# Side-chain replacements in a minibinder against a stress-induced morphogen

The target was the stress-induced morphogen of *Candidatus* Pelagibacteraceae.

Target sequence: MNAETLIKKKLLNNLGINEVEVVNNSHLHQNHQQSPNNGISHFKLIIKDKQLSELPKVKSHQKIYSCLSEEMKSFIHALEIEIINA

Starting binder: QSESELMFDLILAIMLELPSADEVAEALKKRGIPYMLDKDGNIIARDKEGRKVFRSKNGNITIFMQ

Folding the sequences together gives this model.
């Protein structure tokens, strides 16, 4: 299962979020001496969800970071989050 | 909850809840939290575990895991 599909699946299963765009921005932070086994380390999530957008930003961000905690220990080295009102 | 995780949560709250880079920088300074502010209004703060919280001039947050 690729990284995008895994992230989307976890957000759907754990938080009920089904409108997610996953942007791979690894090329913006990679220099030419990065690990040869993957170049996918920086993700931006654009999340369209009414309930998250109505929470204080700290609470919404904490929910997303907690949901993806294993992935942040594994292959996500930089995570940016933007939440859009649905 | 460890002292490092409390500091990370505090940095995150400061970065997300204050409306301007100047207010973020002042809050970090008052608490003795190491940070850098550039001329464009971007801020980065680091916890003691090496995790970085980046706030862009537009208020977007990026977490860097180390």
């Amino acid at each position: 299962m690729n990284a995008e599909t895994l992230i989307k699946k976890k957000l759907l299963n754990n938080l009920g979020i089904n409108e997610v765009e996953v942007v791979n921005n690894s090329h913006l932070h990679q220099n030419h001496q990065q690990s040869p086994n993957n170049g996918i380390s920086h993700f931006k999530l654009i999340i369209k969800d009414k309930q998250l957008s109505e929470l204080p930003k700290v609470k919404s961000h904490q929910k997303i970071y907690s949901c993806l905690s294993e992935e942040m220990k594994s292959f996500i080295h930089a995570l940016e989050i933007e939440i859009i009102n649905a | 909850q460890s002292e490092s995780e409390l500091m990370f949560d505090l940095i995150l709250a400061i970065m997300l809840e204050l409306p301007s880079a100047d207010e973020v920088a002042e809050a970090l300074k008052k608490r003795g939290i190491p940070y850098m502010l550039d001329k464009d209004g971007n801020i980065i703060a680091r916890d003691k575990e090496g995790r970085k919280v980046f706030r862009s001039k537009n208020g977007n947050i990026t977490i860097f895991m180390q």

All structures and effects on binding were computed, and none has been tested by experiment.

## F64->L and M65->I

The first candidate combined F64->L and M65->I and ranked level with the starting binder, which remained the template, or best design so far. In binder strand 4, leucine still lay against target A78. In the following loop, isoleucine preserved the contacts with target M72 and H77, including the backbone hydrogen bond to H77. Other hydrophobic side chains apparently sufficed here.

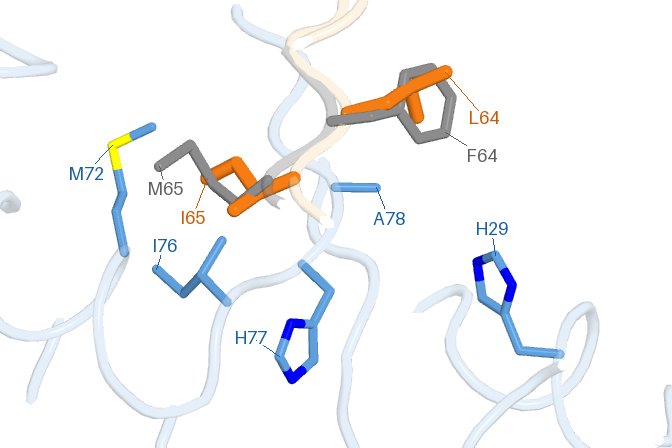
F64->L and M65->I, with old side chains in gray, new ones in orange, and target H29, M72, I76, H77 and A78 in blue. Throughout, dashed lines are the polar contacts of just the one model drawn; the discussion ignores those that don't recur across predictions.

## E17->P and T62->S

Pairing E17->P with T62->S gave a far poorer predicted binder. Binder E17 had contacted target V58, and T62 target E80, but the candidate could not be placed reliably on the target. Proline may have disrupted helix 1, although its effect was not isolated.

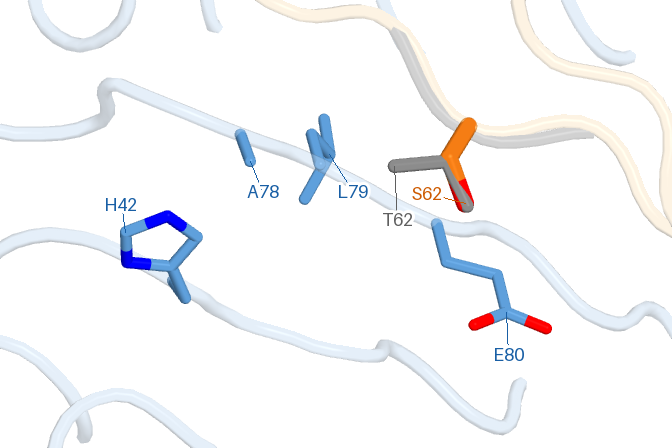
T62->S beside target H42, A78, L79 and E80.

## L18->S and D22->K

With L18->S in a loop and D22->K in helix 2, the candidate ranked higher and became the template. Neither position touched the target consistently, before or after, so the benefit was presumably indirect and could not be assigned to either. Elsewhere, binder F8 met target Y65, and binder D9 gained hydrogen bonds to target Q62 and Y65. Binder E17, T62 and I63 lost their respective contacts with target V58, E80 and Y65.

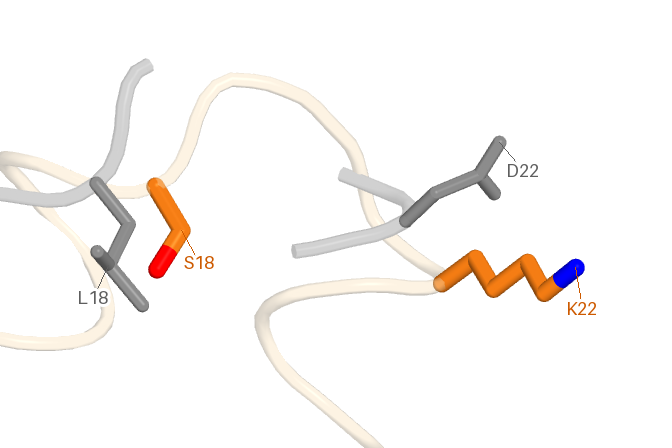
L18->S and D22->K, with no target residue near enough to be drawn.

## E17->K and N60->S

Together, E17->K and N60->S were predicted to destabilize the complex. In strand 4, serine turned a marginal contact with target E80 into a hydrogen bond. In helix 1, however, lysine gave up a faint contact with target V58, from which binder L12 and A13 also withdrew, and binder D9 lost its bond to target Y65. These losses may have outweighed the gain.

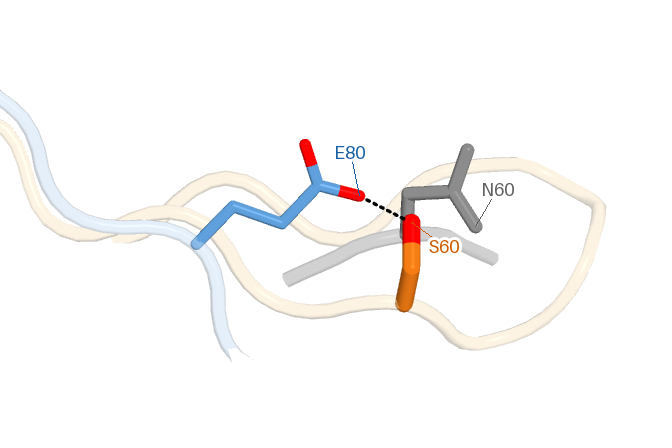
N60->S next to target E80.

## L12->F and F64->Y

The replacements L12->F and F64->Y left the ranking essentially unchanged and were not kept. In helix 1, phenylalanine contacted target H61 and Y65, where leucine had met V58 and Y65. Tyrosine stayed against target A78 but left H77. The larger side chains seemed to redistribute contacts without net benefit.

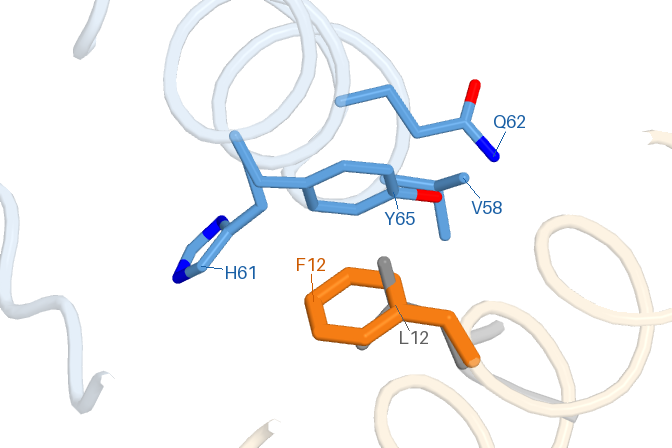
L12->F among target V58, H61, Q62 and Y65.

## S20->T

The candidate carrying S20->T was inferior to the template by the score. Neither residue at this loop position had a lasting contact with the target. Binder I63 regained target Y65, which did not explain the decline.

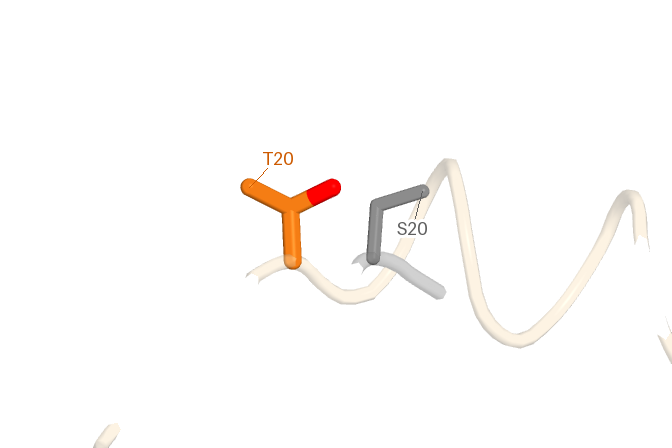
S20->T, with no target residue within drawing distance.

## Q66->N

At the binder's C-terminus, Q66->N was expected to give a weaker binder. Glutamine had grazed target M72, I76 and H77, whereas the shorter asparagine reached only H77. The hydrogen bond from binder D9 to target Q62 also disappeared, so the cost may have arisen partly elsewhere.

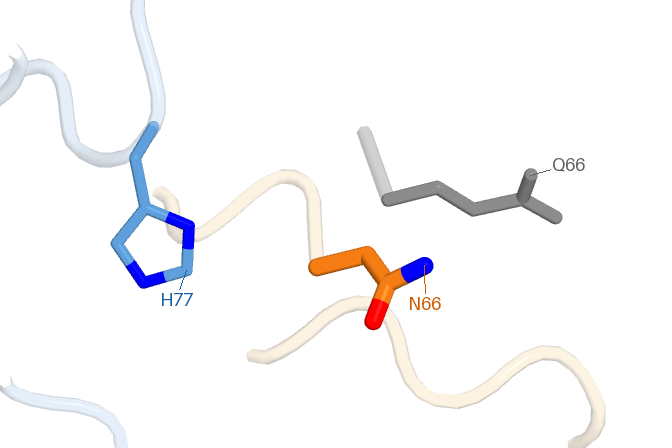
Q66->N near target H77.

## E17->L and N60->R

A candidate with E17->L and N60->R ranked lower than the template. Leucine settled against target V58, which glutamate had only brushed, while binder L12 lost that contact. Arginine exchanged a slight contact with target E80 for a salt bridge to E82, but also approached target K44, whose like charge may have offset the attraction.

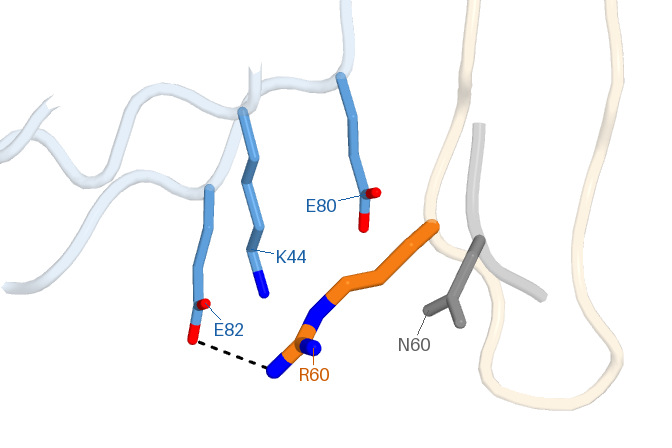
N60->R with target K44, E80 and E82.

## Q1->N

Shortening the N-terminal side chain by Q1->N produced a poorer predicted binder. A glancing contact with target Q62 vanished, and binder L12, T62 and M65 parted from target V58, A78 and Y65, respectively. How so small a change acted so widely was unclear.

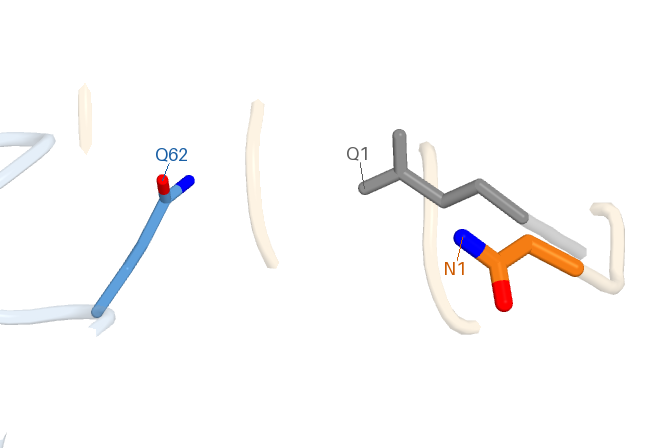
Q1->N near target Q62.

## A13->I

A13->I, in helix 1, ranked about the same as the template, which was retained. Isoleucine only skimmed target V58, where alanine had fitted closely. Binder D9 lost its hydrogen bonds to target Q62 and Y65, perhaps balanced by new backbone bonds from binder G59 and I61 to target K57 and I81.

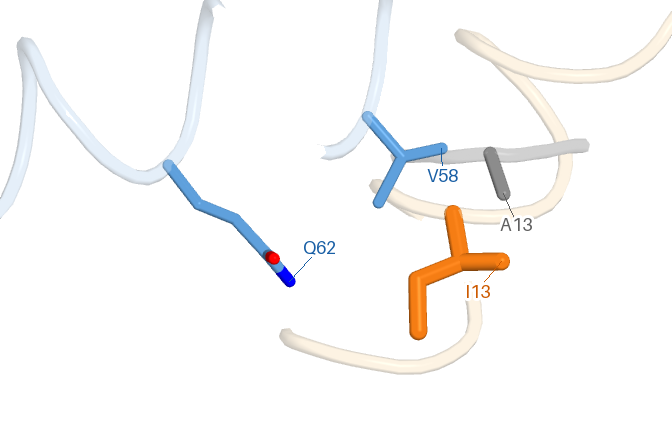
A13->I beside target V58 and Q62.

## F64->R

F64->R was predicted to destabilize the complex severely. The phenyl ring had rested against target H77 and A78, whereas arginine scarcely reached either, and binder D9 lost its hydrogen bonds to target Q62 and Y65. A flexible, charged side chain probably could not supply the nonpolar surface that suited target A78.

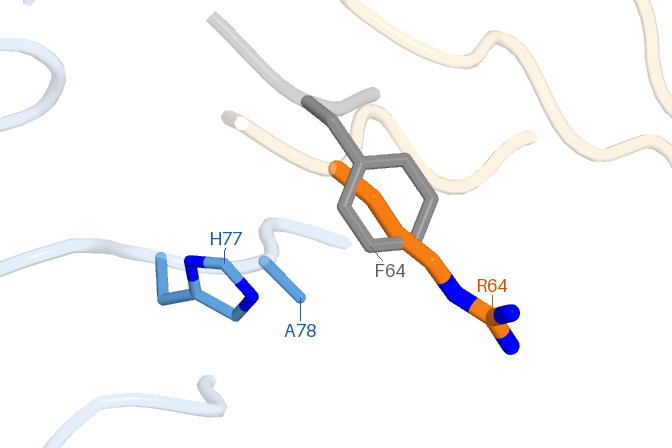
F64->R with target H77 and A78.

## F8->V and I63->Q

Combining F8->V with I63->Q made no appreciable difference to the ranking, and neither was adopted. The smaller valine in helix 1 lost phenylalanine's contact with target Y65. In strand 4, glutamine kept the backbone hydrogen bond to target L79 and added contacts with Y65 and M72, possibly compensating.

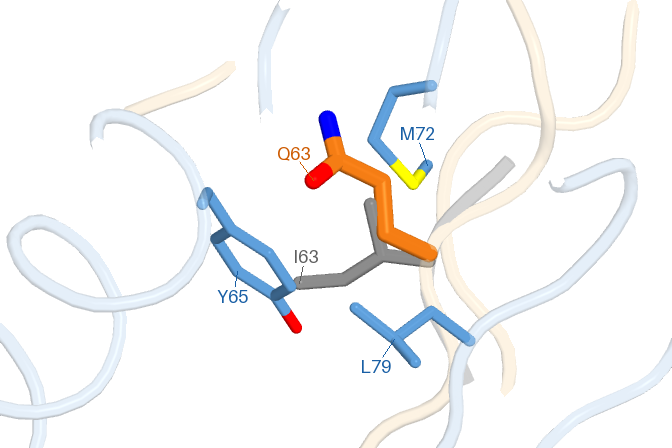
I63->Q among target Y65, M72 and L79.

## T62->R and Q66->Y

The candidate bearing T62->R and Q66->Y was comparable to the template by the score and did not displace it. Arginine contacted target H42, where threonine had met A78. Tyrosine retained only the faint contact with target H77, so the added bulk apparently offered little.

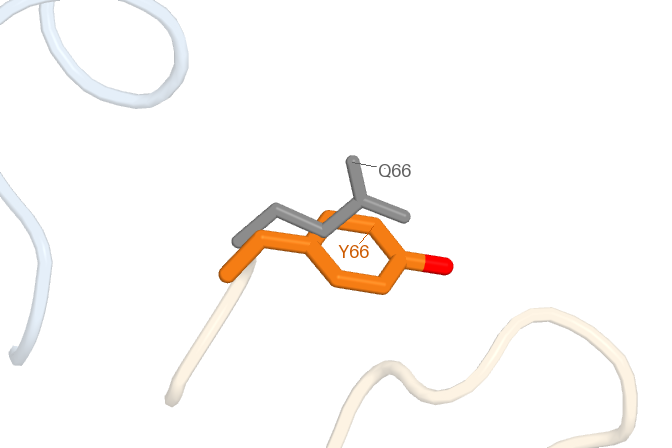
Q66->Y, with no target residue close enough to appear.

## F8->V and F64->M

When F8->V was paired with F64->M, the candidate ranked far lower. Valine again failed to reach target Y65, and methionine only brushed target H77 and A78, against which the ring had rested. Since F8->V had been tolerated alongside I63->Q, the loss could reflect methionine, the absence of that glutamine, or the removal of both rings.

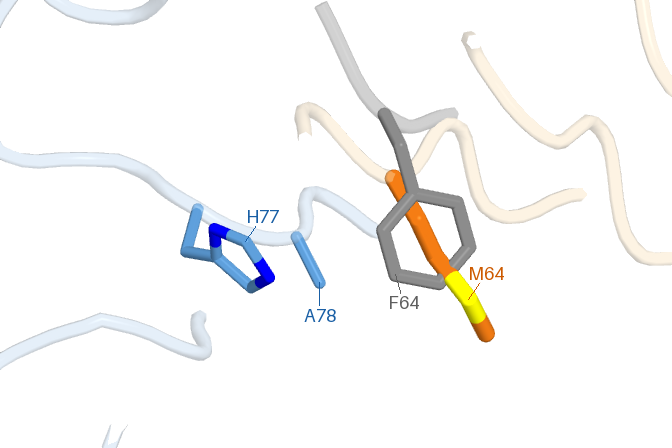
F64->M beside target H77 and A78.

## L16->S and M65->V

L16->S with M65->V was expected to yield a weaker binder. In helix 1, leucine had contacted target K57, V58 and H61, but serine retained only V58. Valine kept target M72 and lost Y65, while its backbone formed hydrogen bonds with H77. The binder also shifted on the target, and its D9 lost the bonds to target Q62 and Y65, so neither replacement could be blamed alone.

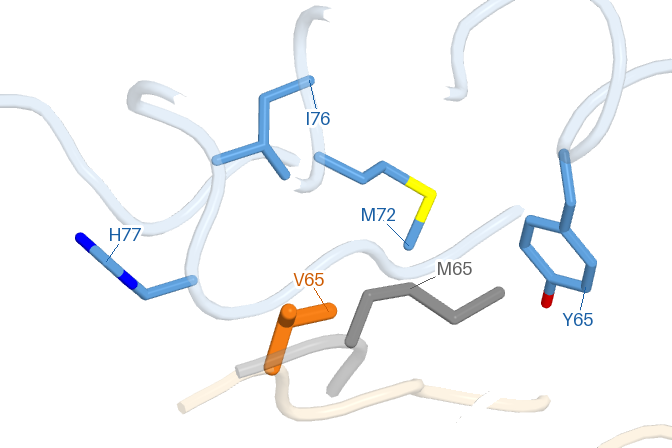
M65->V with target Y65, M72, I76 and H77.

## L16->D

L16->D gave a far better predicted binder, which became the template. Where leucine had lain against target K57, V58 and H61, aspartate contacted P56 and K57 and formed hydrogen bonds to the backbone of K57 and V58. These residues begin a target helix, where free amide groups and the helix dipole favor a carboxylate, so aspartate probably capped it. The neutral serine tried earlier had made no such bonds. Binder Q1 and E5 also gained contacts with target Y65, while L12 and M65 lost theirs.

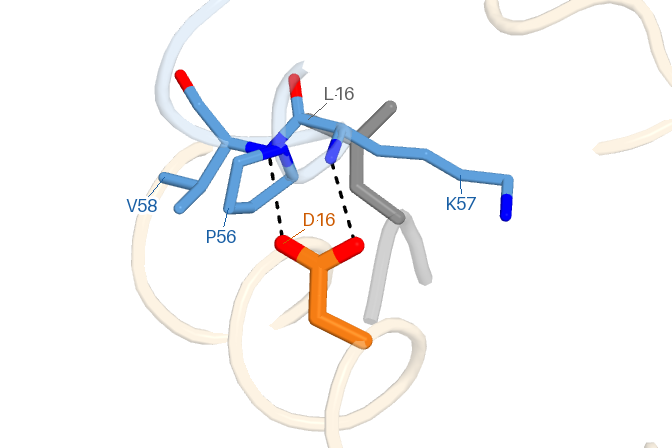
L16->D with target P56, K57 and V58, the old binder superimposed on the new pose.

## The design carrying L16->D, L18->S and D22->K

The best design retained L16->D, L18->S and D22->K. It ranked far higher than the starting binder, and its interface was predicted with confidence.

Final sequence: QSESELMFDLILAIMDESPSAKEVAEALKKRGIPYMLDKDGNIIARDKEGRKVFRSKNGNITIFMQ

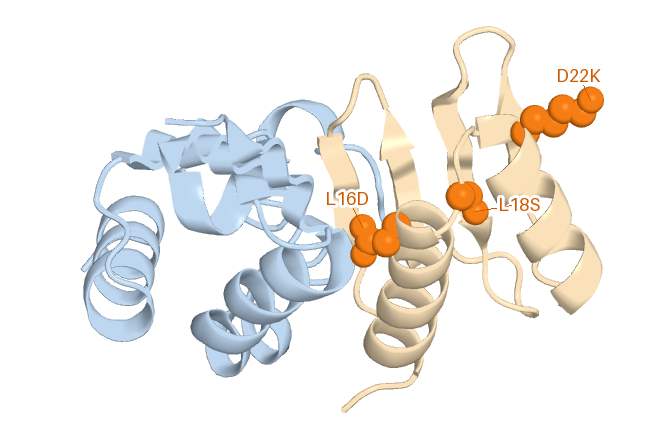
The whole final complex, with the target in pale blue, the binder in pale orange and side chains that differ from the start as orange spheres.

The predictions favored a binder that engaged the target through both a helix and a strand. In helix 1, the clearest preference was for aspartate at position 16, facing the backbone of target K57 and V58. Hydrophobic binder residues at positions 8 and 12 together covered target K57, V58, H61 and Y65, while binder D9 supplied hydrogen bonds to Q62 and Y65.

Along strand 4 and the following loop, binder I61, I63 and M65 paired through their backbones with target I81, L79 and H77, and binder N60 and T62 met target E80. Side chains here had some latitude: position 64, against target A78, accommodated phenylalanine or, in paired replacements, leucine or tyrosine. Away from the interface, binder S18 and K22 were favored as a pair.

The predictions argued against arginine at binder position 64, threonine at 20 and shortening either terminal glutamine to asparagine. Proline at 17, methionine at 64 and a positive charge near target K44 also appeared unfavorable, although each was seen only alongside another replacement.